The target is 4-hydroxybenzoyl-CoA thioesterase from Gammaproteobacteria: MKDNLNSSNHAYFEVRDYECDMQGIVNNAVYQNYLEHARHQFIKSRGLDFAEITRQGINLVLIKAEVEYKRSLQSGDCFYIKTRVERLSKLKLAFYQNVYRGQDDQLMLNATMTVTSTTTEGRPIIFERANLLIDD

The starting design is an 87-residue minibinder: HRARPLTDADQQRVADRFLAFAAQQARAVGLHGATVTVEATENPDGTYTIAVEVRKGDDVRRAEYLNRDGRYRLLPADAEERRNFPQ

Predicted structure:
């Protein structure tokens, strides 16, 4: 049984016309905006806020991204992004994100985003509250 | 003598900007089944080398960029040309 609408690891979207080319296909750059928004929404759903984390002097820095493009979203599609997080080391987190078309749950894209934590001066720092982001 | 590290905003945009560019290159080879990898590595002078790979089956295309203060420049593949690369 798949998760219901109140799952904290789901972000829901609708493709906007201005996000598409003249053929109705979502521009590739737009996917990064969707993925970023889903990461921020996920963090917020776990009791953290990206702006608050930054205000506390902790910068979450994207240092590696791997994206597998399987199928294209089109104008009028509804879709959702599932996000989960694993700790790779004391200083690195992996955000695993999958994009599904809403009408048939077709997998459209996989992404793995590796994030490190630094101070405002760029020094590595352990982000202890990251345990709030990690699924068991 | 060492360049300042990128701001946190610049660092967060490093992979996102290159993922958008690399995704356009993946469409040129057919987006279905393409995997795009972007990795930022800090250089001793505080700049970043951004490595981009687009893989689809056996077709692999790679490029590296220098990010200095939020500006991106394609690095030459040849080590000798890279040593003479303008800053």
């Amino acid at each position: 049984m798949k998760d219901n609408l109140n799952s904290s690891n789901h972000a829901y979207f609708e493709v906007r016309d201005y996000e598409c080319d003249m053929q109705g296909i979502v521009n590739n750059a737009v996917y990064q905006n969707y993925l970023e928004h889903a990461r921020h929404q996920f963090i917020k759903s776990r009791g953290l806020d990206f702006a608050e984390i930054t205000r506390q002097g902790i910068n979450l820095v994207l240092i590696k991204a791997e994206v597998e493009y399987k199928r294209s979203l089109q104008s009028g599609d509804c879709f959702y992004i599932k996000t989960r997080v694993e700790r790779l080391s004391k200083l690195k987190l992996a955000f695993y994100q999958n994009v599904y078309r809403g009408q048939d749950d077709q997998l459209m894209l996989n992404a793995t985003m590796t994030v490190t934590s630094t101070t405002t001066e760029g020094r590595p720092i352990i982000f202890e509250r990251a345990n709030l982001l990690i699924d068991d | 003598h060492r360049a300042r590290p990128l701001t946190d905003a610049d660092q967060q945009r490093v992979a996102d900007r290159f993922l958008a560019f690399a995704a356009q290159q993946a469409r040129a080879v057919g987006l279905h089944g393409a995997t795009v990898t972007v990795e930022a590595t800090e250089n001793p002078d505080g700049t970043y080398t951004i490595a981009v790979e687009v893989r689809k089956g056996d077709d692999v295309r790679r490029a590296e960029y220098l990010n200095r203060d939020g500006r991106y420049r394609l690095l030459p593949a040849d080590a000798e040309e890279r040593r003479n690369f303008p800053q």

The site combines a target strand, N59 to Y69, with a helical surface bearing N28, A29, Q32 and E36. The binder's first strand and the preceding loop pair with the target strand through backbone hydrogen bonds, while its first helix lies against both surfaces.

All structures and binding effects here are model predictions, and experiments might show something different. Each mutant is compared with the parent sequence, the best design up to that point. Residues below belong to the binder unless marked as the target's.

## Mutant 1: A15→I

A15→I, in the first helix, is predicted to boost binding greatly. Both side chains rest against target L62, but the larger isoleucine probably fills the space beside that leucine better. Nearby, Q11 gains a hydrogen bond to the backbone of target L62. The swap enters the parent sequence.

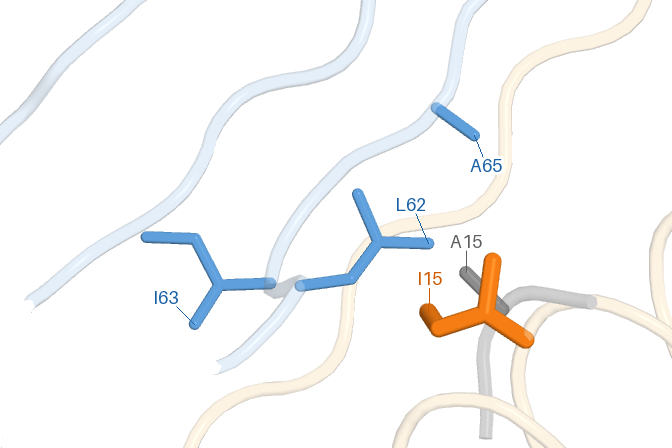
A15→I beside target L62, I63 and A65, with the old side chain gray, the new one orange and target residues blue. In every panel, a dashed line is a polar contact in that particular model; the text goes by what most predictions agree on, which may be fewer bonds.

## Mutant 2: G33→I

The loop swap G33→I is computed to be unfavorable. Glycine's backbone hydrogen bond with target Y69 gives way to packing against target K70, and neighboring L31 and H32 lose contacts. The loop may need a backbone shape that comes easily to glycine but strains isoleucine. G33 stays.

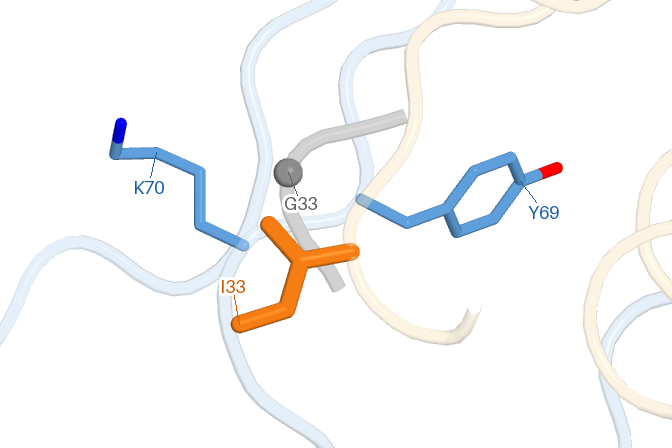
G33→I with target Y69 and K70.

## Mutant 3: L31→Y and T35→N

Combining L31→Y in the loop with T35→N in the first strand comes out behind in the prediction. Y31 still meets target Y69 and adds target S72, while position 35 shifts from target E66 to E68. Q11 and H32 lose hydrogen bonds, which may outweigh a new salt bridge from R27 to target D21. Neither swap is kept.

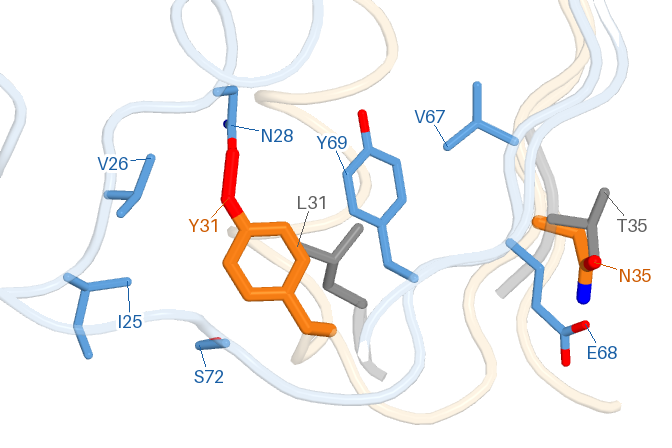
L31→Y and T35→N among target residues including N28, E68, Y69 and S72.

## Mutant 4: V36→I

V36→I, in the first strand, is predicted to be tolerated, with no clear gain. Isoleucine makes the same backbone bond with target V67 and the same contact with target Y69, so its extra carbon appears to add little. Valine remains.

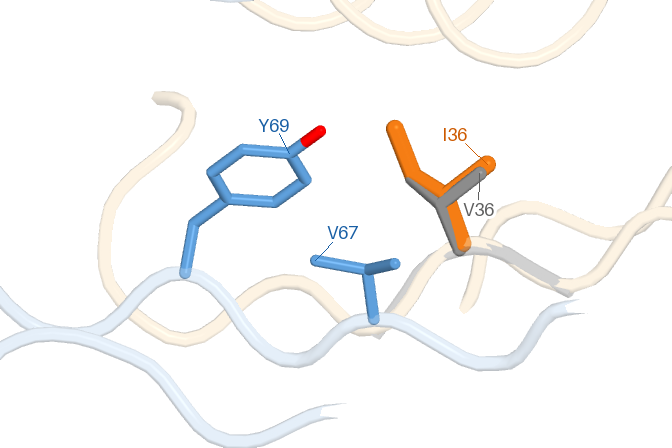
V36→I next to target V67 and Y69.

## Mutant 5: A23→K and V38→S

Together, A23→K in the first helix and V38→S in the first strand are predicted to be damaging. Alanine sits against target N28 and Y69, whereas the long, charged lysine finds no lasting partner. Serine keeps the backbone bond with target A65 but offers less nonpolar surface than valine. Either change could be responsible, and both are dropped.

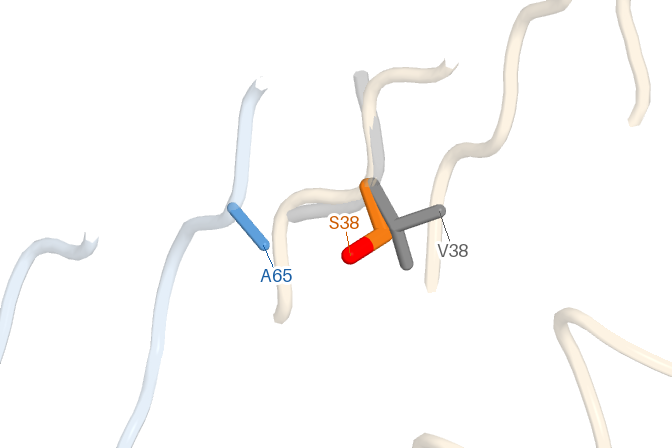
V38→S opposite target A65.

## Mutant 6: D8→L and L31→Y

Predicted binding is about unchanged by D8→L in the first helix plus L31→Y in the loop. L8 keeps the contact with target N59 but loses target V61, and Y31 only grazes target N28 and Y69. This hints that T35→N is the costly part of mutant 3, although L8 could be masking a tyrosine penalty. The parent sequence stands.

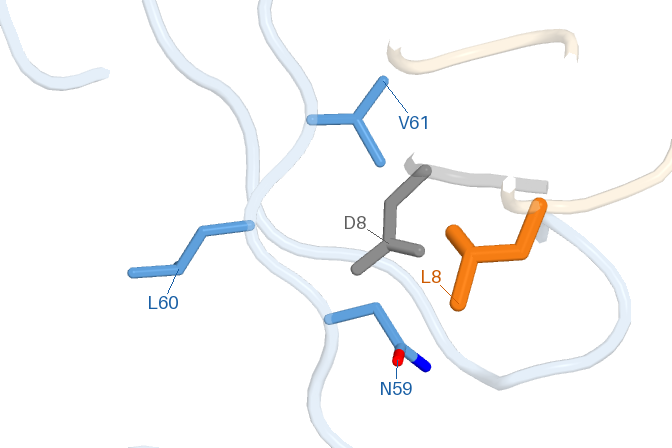
D8→L near target N59, L60 and V61.

## Mutant 7: I15→F

In the first helix, I15→F is predicted to be harmless but no improvement. The ring reaches beyond target L62 to target I63, K64 and A65. Wider contact need not mean a better fit, and isoleucine may already supply enough hydrophobic bulk. I15 is retained.

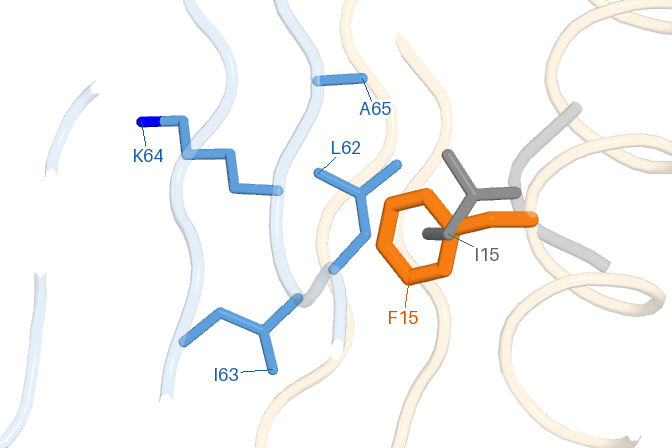
I15→F alongside target L62, I63, K64 and A65.

## Mutant 8: V38→Q and E42→Q

Two first-strand swaps, V38→Q and E42→Q, are computed to be strongly unfavorable. Position 42 gives up only a faint contact with target G122. Q38 preserves the backbone bond with target A65, but L19 loses its packing on that residue. A longer, polar side chain at 38 may disturb how the helix sits, though the pair does not isolate this. Both are discarded.

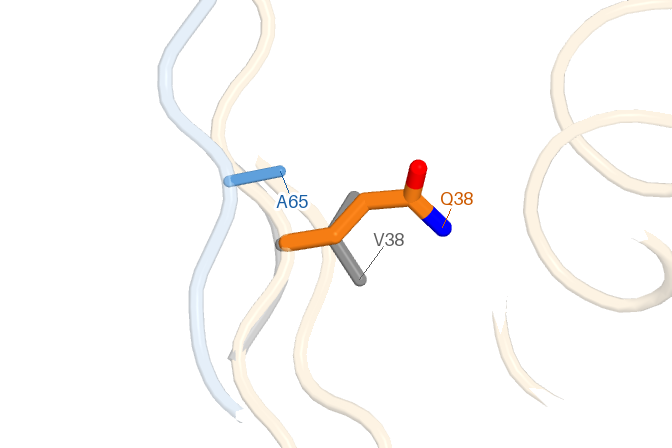
V38→Q with target A65.

## Mutant 9: D8→A and D10→Q

The mutant carrying D8→A and D10→Q, both in the first helix, comes out ahead in the prediction. A8 holds on to target V61 and lets go of target N59, while position 10 has no stable contact before or after. The contacts do not explain the gain, though shedding negative charge might help. Both swaps join the parent sequence.

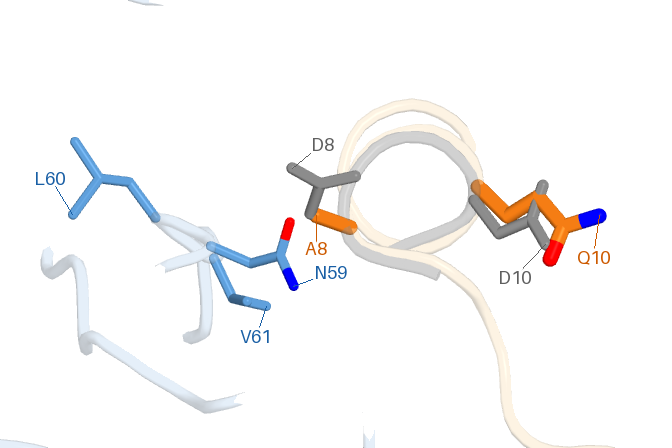
D8→A and D10→Q, with target N59, L60 and V61.

## Mutant 10: Q10→E and A77→S

Q10→E in the first helix and A77→S in the fourth strand come out level with the parent sequence in the prediction. Neither position engages the target, and restoring a negative charge at 10 shows no evident cost in this pairing. Neither is adopted.

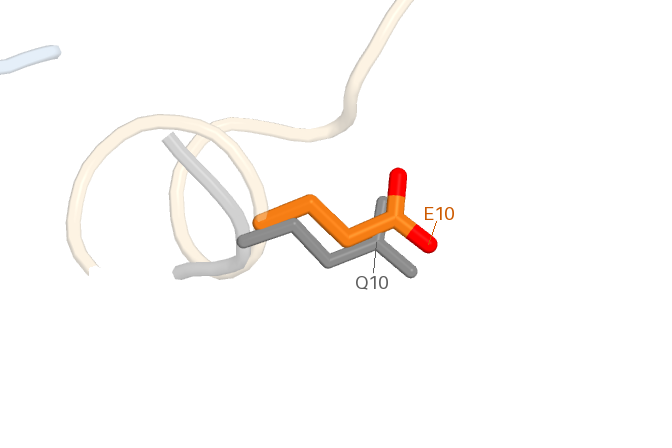
Q10→E, with no target residue close enough to draw.

## Mutant 11: P76→S and R82→L

P76→S in the fourth strand, with R82→L in a loop, is predicted to be advantageous. Neither position has a steady partner on the target, so the effect is presumably indirect, perhaps through the binder's own fold. Elsewhere, Q12 gains a hydrogen bond to target E36 and R27 a salt bridge with target D21, while L31 and H32 lose some packing. Both swaps are carried forward.

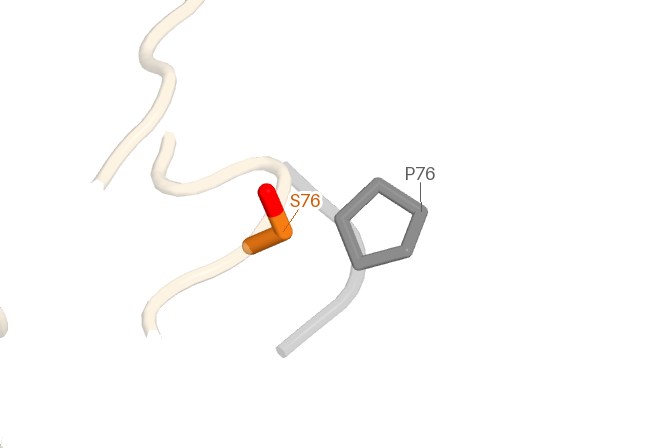
P76→S, with the old binder laid onto the new pose and no target residue near enough to show.

## Mutant 12: T35→L and V36→W

The adjacent strand swaps T35→L and V36→W are predicted to diminish binding. L35 trades target E68 for target V67, and W36 keeps valine's partners. However, A34 loses its backbone bond with target Y69, suggesting that the added bulk pries at the end of the strand pairing. The parent sequence is unchanged.

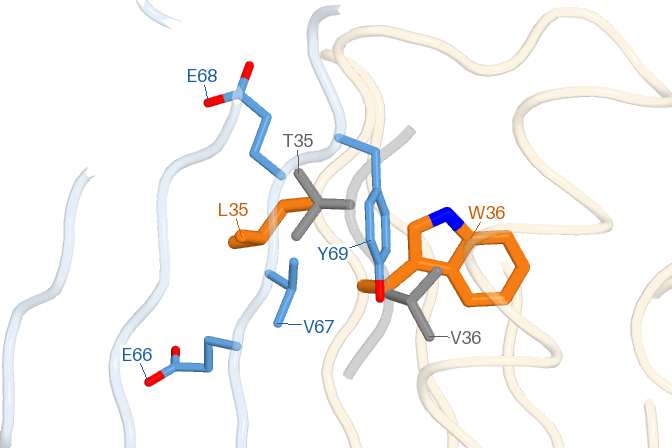
T35→L and V36→W along target E66, V67, E68 and Y69.

## Mutant 13: T37→F

T37→F, in the first strand, is computed to be neutral. Threonine and phenylalanine both lie against target K64, so there seems to be room for a ring but little reward for it. T37 stays.

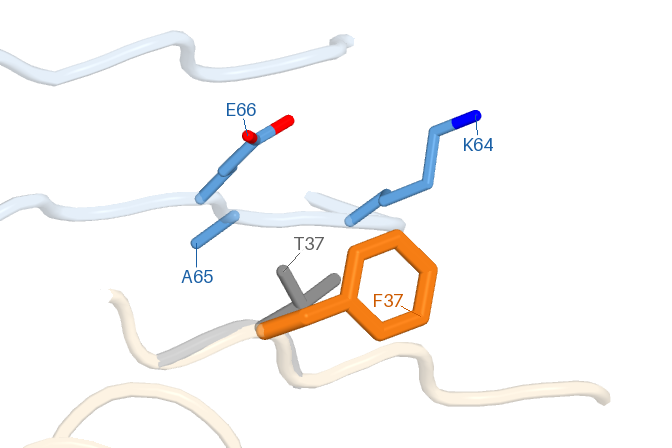
T37→F beside target K64, A65 and E66.

## Mutant 14: D16→Y and A40→R

D16→Y in the first helix and A40→R in the first strand are predicted to be tolerated, without benefit. Tyrosine removes a like-charge encounter with target E36 and forms hydrogen bonds to target E36 and R39. R40 keeps the backbone bond with target I63. Contacts lost by A8 and Q11 may offset the new ones, and the pair is not kept.

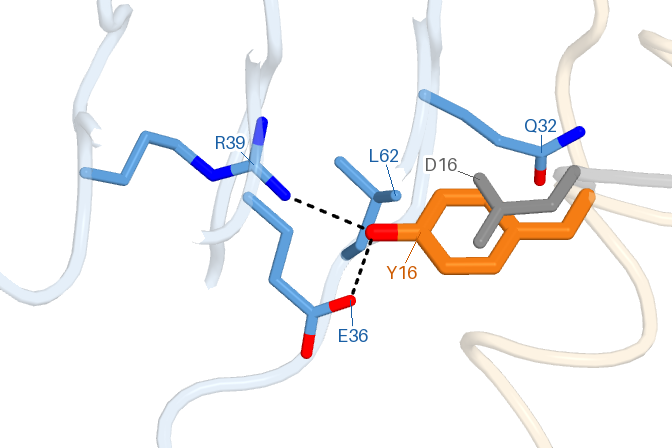
D16→Y with target Q32, E36, R39 and L62.

## Mutant 15: R27→Q and R83→E

The prediction hardly moves with R27→Q in the first helix and R83→E in a loop. Q27 forfeits the salt bridge with target D21 and merely brushes target N28, while position 83 remains without a target partner. The bridge may be dispensable, or renewed packing by L31 and H32 may compensate. Both arginines remain.

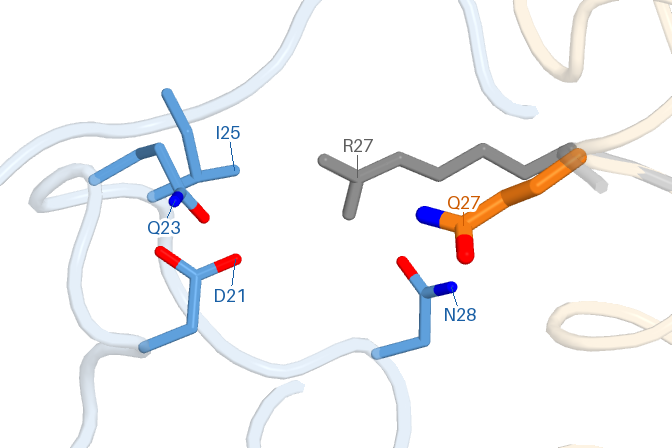
R27→Q near target D21, Q23, I25 and N28.

## Mutant 16: L19→H and V36→R

Pairing L19→H in the first helix with V36→R in the first strand is predicted to be harmful. Histidine loses target Q32 and A65, keeps target V67 and picks up target Y69. R36 retains valine's contacts, but A34 again loses its backbone bond with target Y69. Polar side chains probably suit this largely nonpolar patch poorly, and neither is taken up.

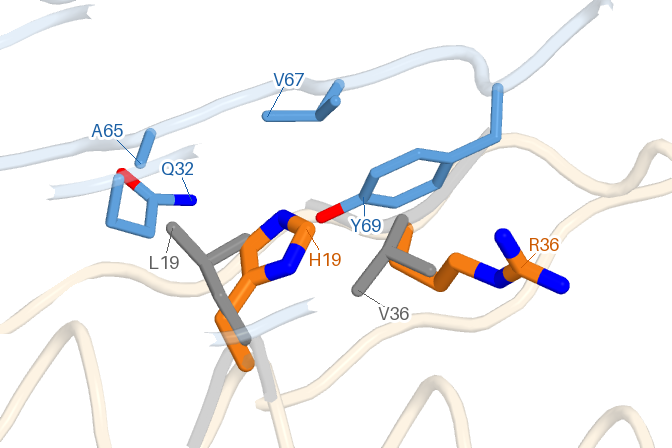
L19→H and V36→R with target Q32, A65, V67 and Y69.

## Mutant 17: I15→V and V38→R

With I15→V in the first helix and V38→R in the first strand, the design comes out far behind in the prediction. The shorter V15 no longer reaches target L62 and I63, and A8, Q11 and Q12 also lose contacts. R38 keeps the backbone bond with target A65, but its bulk and charge may help unseat the helix. Both are rejected.

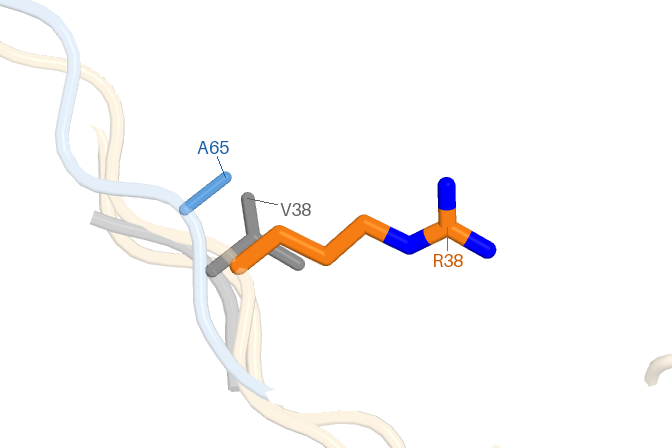
V38→R across from target A65.

## The resulting design

The best design is mutant 11, which carries D8→A, D10→Q, A15→I, P76→S and R82→L. It comes out far ahead of the start in the prediction, with a confidently modelled interface.

Its sequence is: HRARPLTAAQQQRVIDRFLAFAAQQARAVGLHGATVTVEATENPDGTYTIAVEVRKGDDVRRAEYLNRDGRYRLLSADAEELRNFPQ

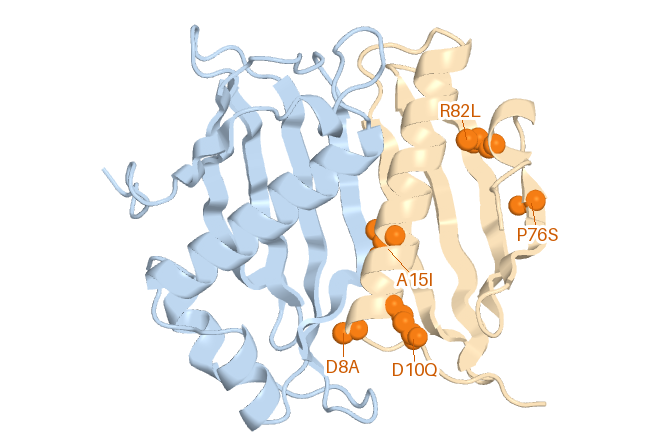
The whole final complex, with the target pale blue, the binder pale orange and side chains that differ from the start as orange spheres.

## What this target wants

The predictions favor intact backbone pairing from G33, A34, V36, V38 and A40 to target Y69, V67, A65 and I63, with nonpolar helix packing alongside. The clearest preference is for a substantial hydrophobic residue at 15, isoleucine or phenylalanine, against target L62. Glycine is favored over isoleucine at 33, and valine or isoleucine serves at 36.

Evidence from paired swaps is less certain, but it supports leucine at 19, alanine at 23 and valine at 38, as well as A8 with Q10 and, away from the interface, S76 with L82. It argues against polar or charged residues at 19, 23 and especially 38, and against very large ones at 36. Extra aromatic contacts, side-chain hydrogen bonds and salt bridges do not reliably improve predicted binding.